The binder covers a largely helical surface of the bacterial enamine deaminase RidA, where leucine, alanine, isoleucine and tyrosine side chains lie among charged and polar ones, with loops at the edges.

Target sequence: MSKDFIKDIVPGDYKTRGSYSPAKKIDMGGYYLIFVSGVQAPKDDNHRVVTDDVEQQTKLVFADIIKILGQADAIIDDVVKAVIYITDMNDFDKISAIRGEYFKNAMPVSTLVEVNGMTRVGAKVEIEVIAIVKK

Starting minibinder, 90 residues: SRILRALADGFSPESREAVRQVAREQAAERGEEDDEGGTEEEDVREVLRVMSGLLQIARAPGTLDELVISFLLQNLTPRQLRKVARVFGQ

Modelled complex:
Amino acid sequence: MSKDFIKDIVPGDYKTRGSYSPAKKIDMGGYYLIFVSGVQAPKDDNHRVVTDDVEQQTKLVFADIIKILGQADAIIDDVVKAVIYITDMNDFDKISAIRGEYFKNAMPVSTLVEVNGMTRVGAKVEIEVIAIVKK
Amino acid sequence: SRILRALADGFSPESREAVRQVAREQAAERGEEDDEGGTEEEDVREVLRVMSGLLQIARAPGTLDELVISFLLQNLTPRQLRKVARVFGQ
């Protein structure tokens, strides 16, 4: 019974390769807090992201976040905070337009920063989110 | 089911056809059928979850392409994929 207020959210196809969880769902008494690890576009068998198109990568990242949130009984509109990492600030307008479509209702607090790189070869965008769901 | 049909009605004709096409292709690629390990209730639940995700993405016109659809359908069984194809084909 210890730690039963914290639940790991592991999608059925998730293959963890490190010491981290895809998401954590925490029972706060009257609501749940959901922390989702940074998500990059899926990789192929060569450890390369499946597309080099930043718009496609961003759509796939949001699709995976929505899938993970669904396993936690949450939806994209439940997101209250997003942190967005990109590798090229010239992609800002493309990424931001897609962010705007998915977060139109949620309107989370948001940080977007440029970084030198990500763990998957060819990854151009990584997004982590925090969601809140009332019990 | 009634709920599955209602969710499918929330998609444009183009999106419905795209989902149907990918579901049919993935069911064929996954190999032979007779995946009898599940129940109808489990199938509806899993299909409902996937369709809810697709609907959230489809809110933004032009965002639901084959790669995104394939990604969201990838964990469904062949029986569940055939259910998606039937629902979106009506």
């Amino acid at each position: 019974m210890s730690k039963d207020f914290i639940k790991d959210i592991v999608p059925g196809d998730y293959k963890t390769r490190g010491s981290y969880s895809p998401a954590k769902k925490i029972d706060m008494g009257g609501y749940y807090l959901i922390f989702v690890s940074g998500v990059q576009a899926p990789k192929d068998d060569n450890h390369r992201v499946v597309t080099d198109d930043v718009e496609q990568q961003t759509k796939l990242v949001f699709a995976d976040i929505i899938k993970i949130l669904g396993q936690a009984d949450a939806i994209i509109d439940d997101v209250v905070k997003a942190v967005i990492y990109i590798t090229d600030m010239n992609d800002f307008d493309k990424i931001s337009a897609i962010r705007g479509e998915y977060f139109k209702n949620a309107m989370p607090v948001s940080t977007l920063v440029e970084v030198n790189g990500m763990t998957r070869v060819g990854a151009k965008v990584e997004i982590e989110v925090i969601a809140i769901v009332k019990k | 089911s009634r709920i599955l049909r209602a969710l499918a009605d929330g998609f444009s004709p183009e999106s419905r056809e795209a989902v149907r096409q990918v579901a049919r292709e993935q069911a064929a690629e996954r190999g032979e059928e007779d995946d009898e390990g599940g129940t109808e209730e489990e199938d509806v639940r899993e299909v409902l979850r996937v369709m809810s995700g697709l609907l959230q993405i489809a809110r933004a016109p032009g965002t639901l392409d084959e790669l995104v659809i394939s990604f969201l359908l990838q964990n469904l069984t062949p029986r569940q994929l055939r259910k998606v194809a039937r629902v979106f084909g009506q």

Every structure and binding outcome here is a computed prediction, with no assay behind it.

## Candidate 1

Q: Would Q56->V in binder helix 3, with L67->W in helix 4, disrupt binding?

A: Yes, predicted binding weakens. Neither this candidate nor the starting design has a reliable placement on the target, so contacts cannot explain the result. The start remains the running best.

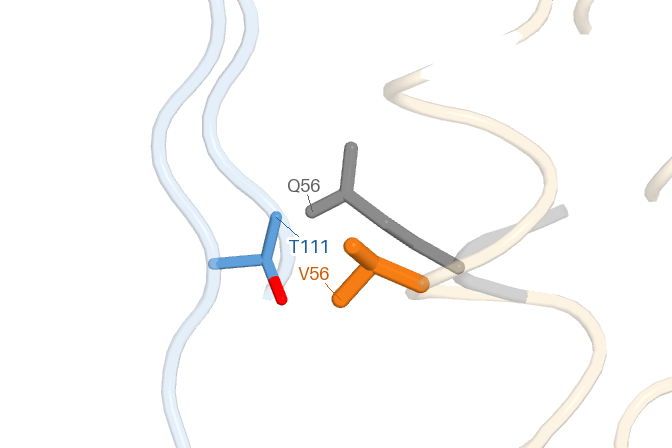
Q56->V near target T111, with the old binder laid onto the new pose; old side chains are gray, new ones orange and target residues blue. Throughout, dashed lines are the polar contacts of just the one model drawn; a bond that most other predictions lack is treated as absent in the text.

## Candidate 2

Q: Will G31->S in a loop and L48->A in helix 3 let the binder engage the target more strongly?

A: Yes, more strongly in the prediction, and both are kept. Neither new residue holds a lasting target contact, so any benefit may come through the binder's own shape.

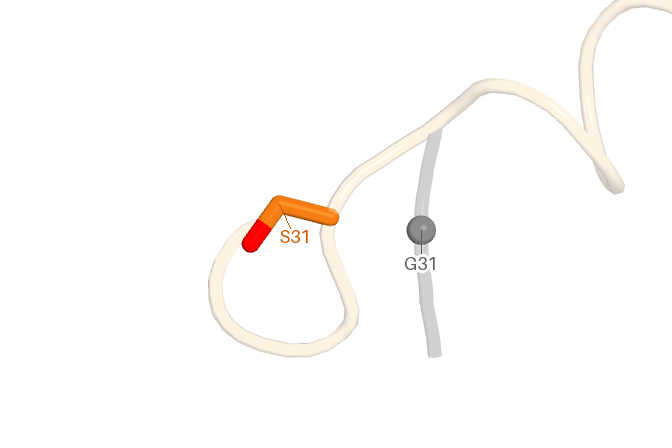
G31->S, with no target residue near enough to draw.

## Candidate 3

Q: Does P61->Q in helix 3 lose or gain affinity relative to the running best?

A: It gains a great deal of predicted affinity and is kept. Proline rests against target E101, whereas glutamine hydrogen-bonds to target K59 and E101 and lies against K59 and Y102. Its long, polar side chain probably suits this charged patch, and removing proline may help the helix. Elsewhere, binder R49 gains contact with target Q71, while binder R59 loses its salt bridge to target D77.

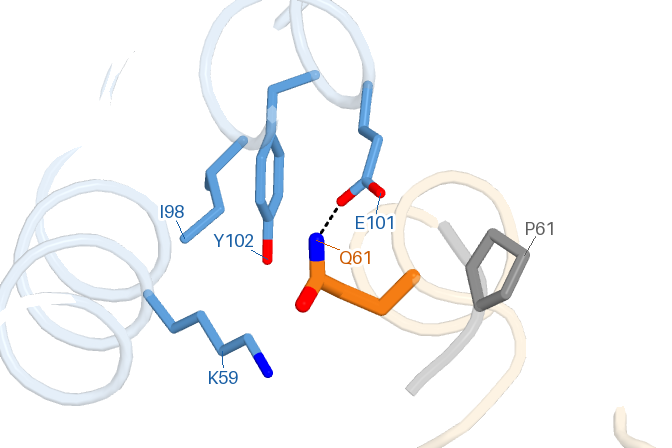
P61->Q with target K59, I98, E101 and Y102.

## Candidate 4

Q: Would G53->Q and A60->M, both in helix 3, disrupt binding?

A: Yes, modelled binding falls sharply, and both are dropped. Binder G53 only grazes target I66, while glutamine presses on I66 and K67. Methionine trades alanine's contact with target E101 for I76, retaining Y102. Binder I57 gains target I66, but binder R49 loses target G70 and Q71. The added bulk may shift the helix.

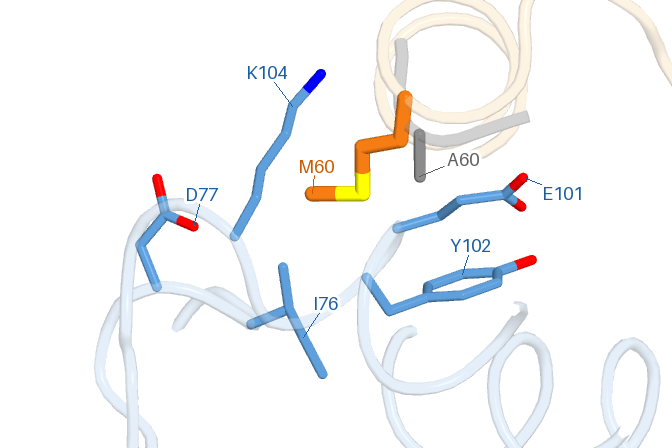
A60->M with target I76, D77, E101, Y102 and K104.

## Candidate 5

Q: Will Q61->P in helix 3 and Q74->S in helix 4 strengthen engagement?

A: No, it is predicted to be far weaker, and neither is kept. Proline gives up the hydrogen bonds to target K59 and E101, and binder positions 60 and 61 both leave target Y102. Serine loses a faint contact with target K67. Gains elsewhere, including the restored salt bridge from binder R59, do not compensate. Candidate 3 points to proline as the likely cause.

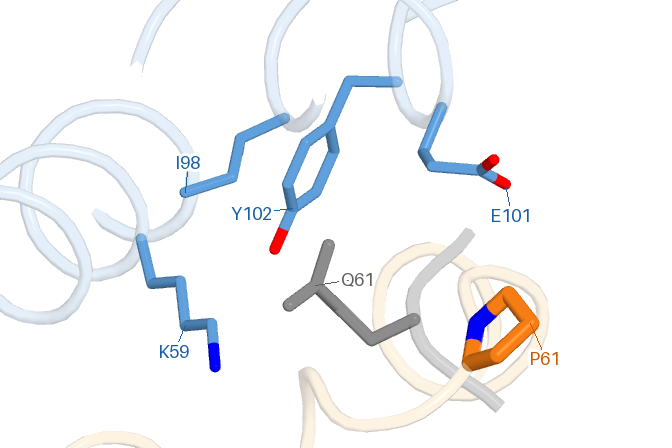
Q61->P with target K59, I98, E101 and Y102.

## Candidate 6

Q: Does R49->E in helix 3, with L67->W in helix 4, lose or gain affinity?

A: It loses heavily in computed affinity, so the running best stands. Arginine hydrogen-bonds to the backbone of target G70, while glutamate bonds to Q71 instead. Tryptophan keeps leucine's contact with target L60 and adds target Q56, but binder L72 leaves target K67. A negative charge near target D73 may be unfavorable, though neither replacement is tested alone.

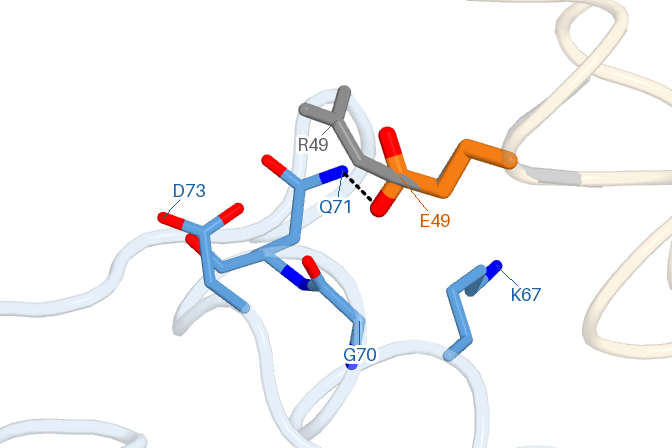
R49->E with target K67, G70, Q71 and D73.

## Candidate 7

Q: Would L67->Q in helix 4 disrupt binding?

A: No, it enhances predicted binding and is carried forward. Glutamine still leans on target L60, as leucine does, and adds a hydrogen bond to target Q56. That polar match appears to outweigh the contacts lost between binder F71 and target L60, and between binder L72 and target K67.

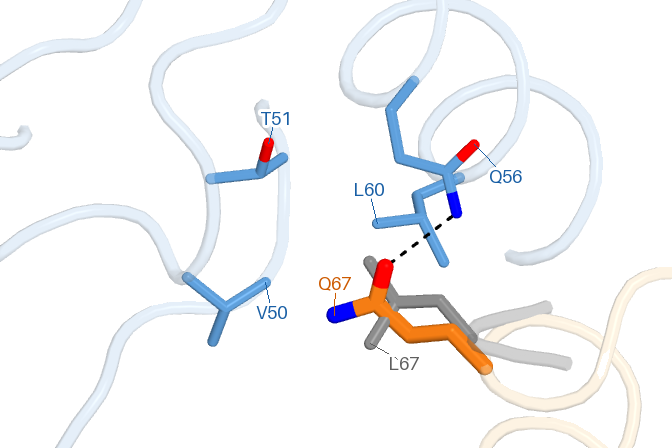
L67->Q with target V50, T51, Q56 and L60.

## Candidate 8

Q: Will I57->V in helix 3 and F71->Y in helix 4 make the binder hold more strongly?

A: No, less strongly as modelled, and both are discarded. Isoleucine sits against target A63 and Y102, while the shorter valine only brushes I66 and Y102. Tyrosine adds a hydrogen bond to target D64 but loses phenylalanine's packing against A63 and K67. The new bond may not repay the lost packing.

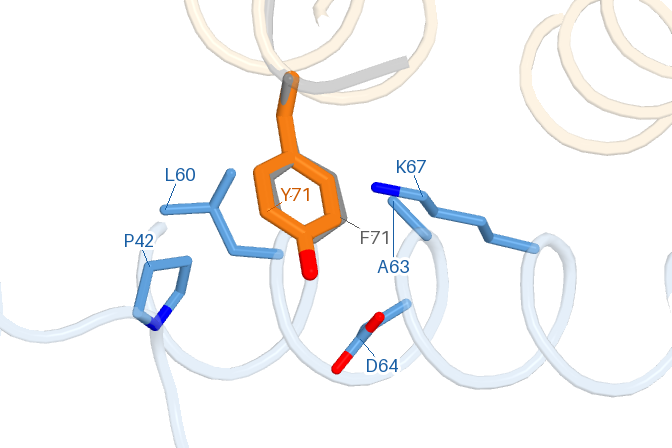
F71->Y with target P42, L60, A63, D64 and K67.

## Candidate 9

Q: Is affinity lost or gained with A60->Y and Q61->Y in helix 3?

A: Much predicted affinity is lost, and neither stays. In the running best, these positions cover target K59, E101 and Y102. With two tyrosines, the binder can no longer be placed with confidence. Adjacent rings may crowd the patch, but there are no dependable contacts to confirm this.

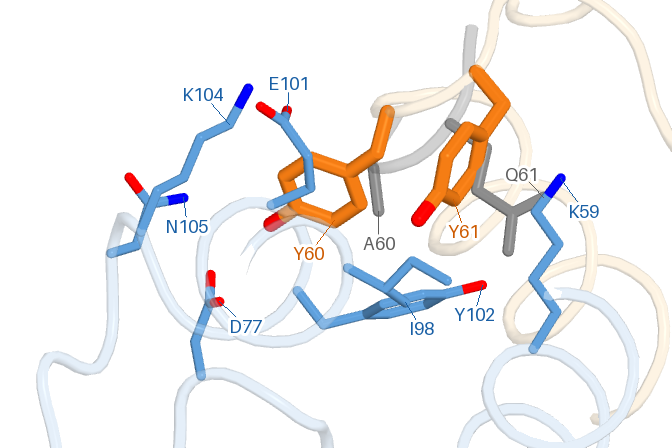
Q61->Y and A60->Y with target residues including K59, E101 and Y102.

## Candidate 10

Q: Would F71->V and N75->S, both in helix 4, disrupt binding?

A: No, computed binding improves, and both join the running best. Valine gives up phenylalanine's contact with target P42, keeps A63 and D64, and hydrogen-bonds to K67 through its backbone. Serine exchanges asparagine's hydrogen bond to target D13 for glancing contacts, and binder L72 regains target K67. Smaller side chains may seat the helix better, though the credit cannot be divided.

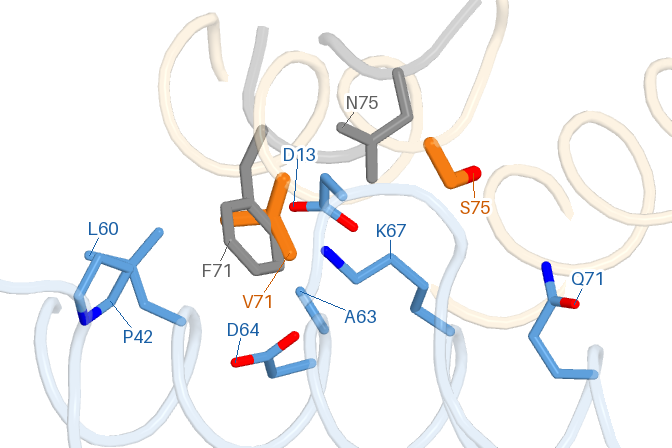
F71->V and N75->S with target residues including D13, A63, D64 and K67.

## Candidate 11

Q: Will Q67->N and Q74->H in helix 4 let the binder engage more strongly?

A: No, weaker engagement is predicted, and both are dropped. Asparagine, one carbon shorter than glutamine, loses the hydrogen bond to target Q56 and scarcely reaches L60. Histidine keeps the contact with target D13 and adds a hydrogen bond. Binder D65 also loses its bond to target Q56, and binder I57 leaves target Y102. Insufficient reach at binder position 67 is a plausible but unisolated cause.

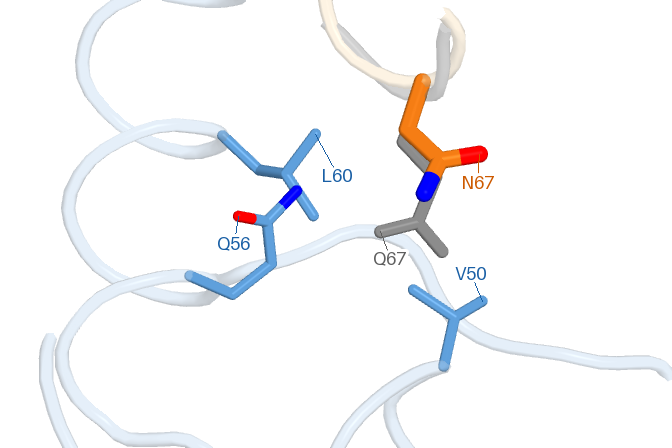
Q67->N with target V50, Q56 and L60.

## Candidate 12

Q: Does Q56->A in binder helix 3 lose or gain affinity?

A: It suffers a large predicted loss, so glutamine stays. Binder Q56 lies against target I66 and I75 and hydrogen-bonds to the backbone of I76, whereas alanine maintains no contact. The site seems to need both length for packing and a polar tip for the backbone.

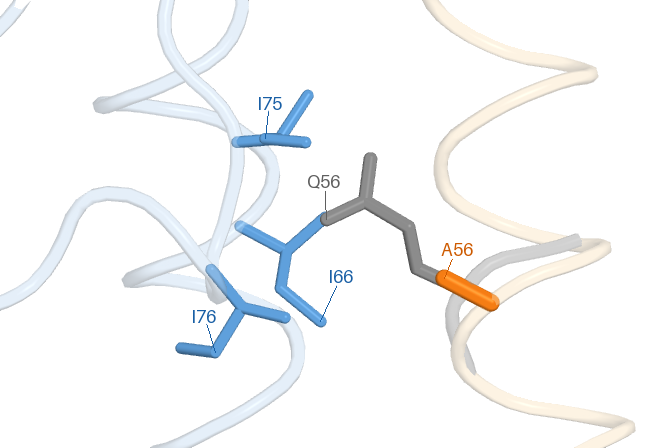
Q56->A with target I66, I75 and I76.

## Candidate 13

Q: Would E32->A in a loop and E66->P in helix 4 disrupt binding?

A: No, modelled binding looks undisturbed, and the running best is unchanged. Neither binder position touches the target consistently before or after, which probably explains the tolerance.

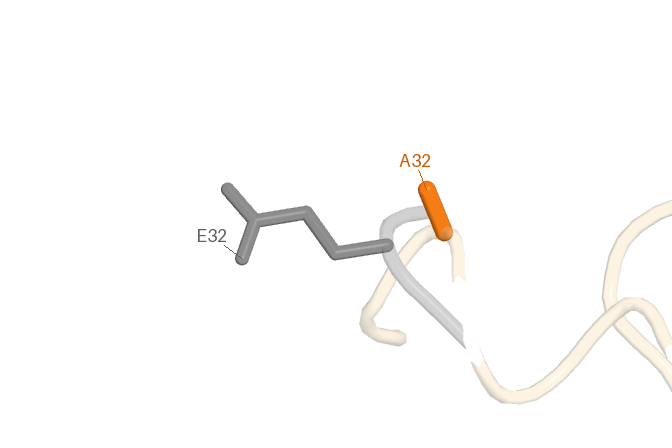
E32->A, with no target residue close enough to show.

## Candidate 14

Q: Will I57->V in helix 3 and Q74->S in helix 4 tighten engagement?

A: No, it is expected to be about as strong, and neither is adopted. Valine keeps target A63 but loses Y102. Serine retains glutamine's contact with target D13 and adds hydrogen bonds to D13 and K67, while binder V71 loses its backbone bond to that lysine. The gains and losses may cancel.

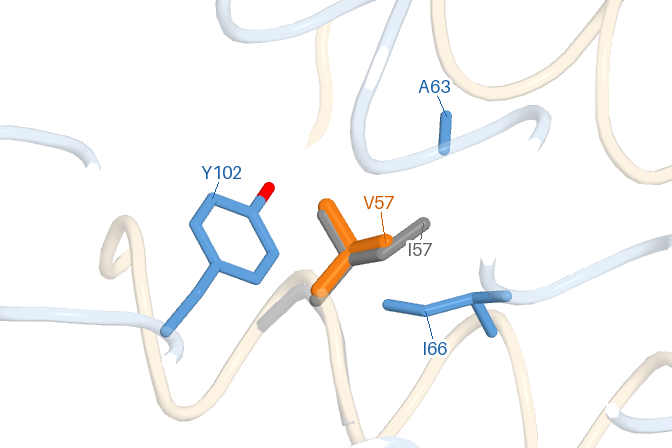
I57->V with target A63, I66 and Y102.

## Candidate 15

Q: Does R86->E in helix 5 lose or gain affinity?

A: Neither gain nor loss is predicted, and arginine stays. Neither side chain has a persistent target partner, so the charge reversal probably lies outside the interface.

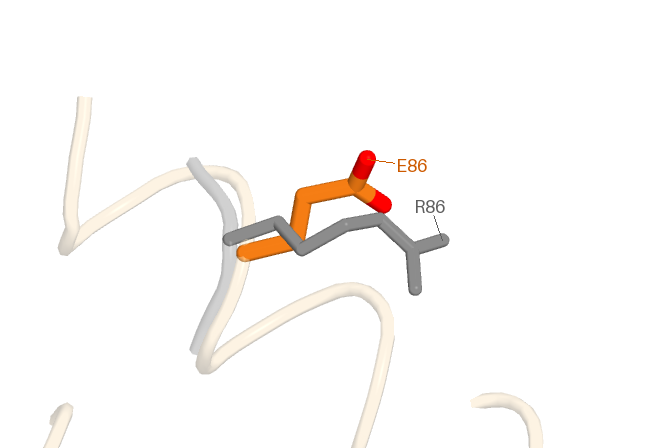
R86->E, with no target residue within drawing range.

## Candidate 16

Q: Would A60->R and Q61->N in helix 3 disrupt binding?

A: Yes, predicted binding declines, and both are discarded. Arginine keeps alanine's contacts with target E101 and Y102, hydrogen-bonds to their backbones and forms a salt bridge with D77. Asparagine still touches target K59 but swaps packing against Y102 for a hydrogen bond, and binder I57 also loses that tyrosine. Poorer packing around the ring may outweigh the added polar bonds.

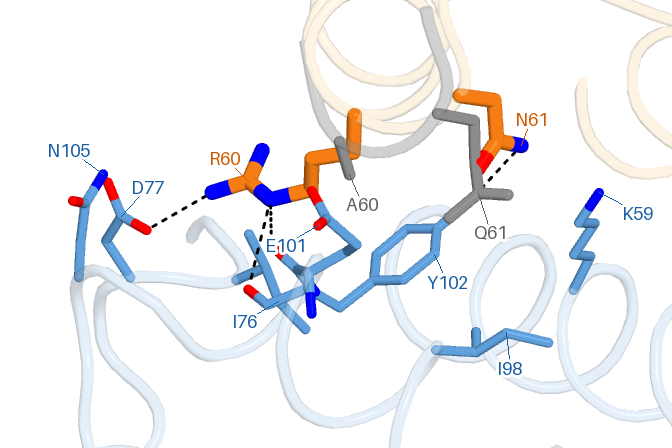
A60->R and Q61->N with target residues including K59, D77, E101 and Y102.

## What the predictions favor

Candidate 10 is the overall best, with a confidently modelled interface and far better predicted binding than the start. It carries G31->S, L48->A, P61->Q, L67->Q, F71->V and N75->S.

Its sequence: SRILRALADGFSPESREAVRQVAREQAAERSEEDDEGGTEEEDVREVARVMSGLLQIARAQGTLDEQVISVLLQSLTPRQLRKVARVFGQ

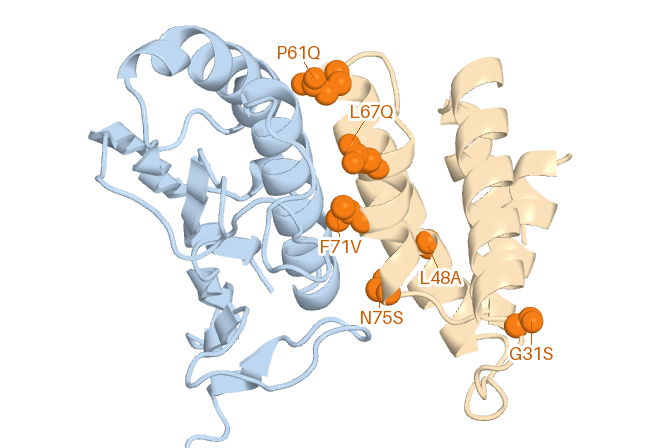
The final complex, with the target pale blue, the binder pale orange and side chains that differ from the start as orange spheres.

The predictions favor long, neutral, polar side chains at three binder positions, each supported by a single replacement. Binder Q56 reaches target I66, I75 and the I76 backbone. Binder Q61 packs against target K59 and Y102, although its initial hydrogen bonds do not persist. Binder Q67 spans target L60 and Q56.

Around these, the evidence is less direct. The favored design has aliphatic binder residues I57, V71 and L72 over target A63, a small A60 against target E101 and Y102, and a small serine at binder position 75. Binder R49 forms a salt bridge with target D73, binder D65 hydrogen-bonds to target Q56, and binder Q74 touches target D13.

In the binder, the predictions argue most clearly against alanine at 56 and proline at 61. Paired replacements also caution against bulk at 53 and 60, glutamate at 49, tyrosine at 71, and asparagine or large rings at 61 and 67. Extra hydrogen bonds do not reliably improve predicted binding when they cost packing against target A63 or Y102.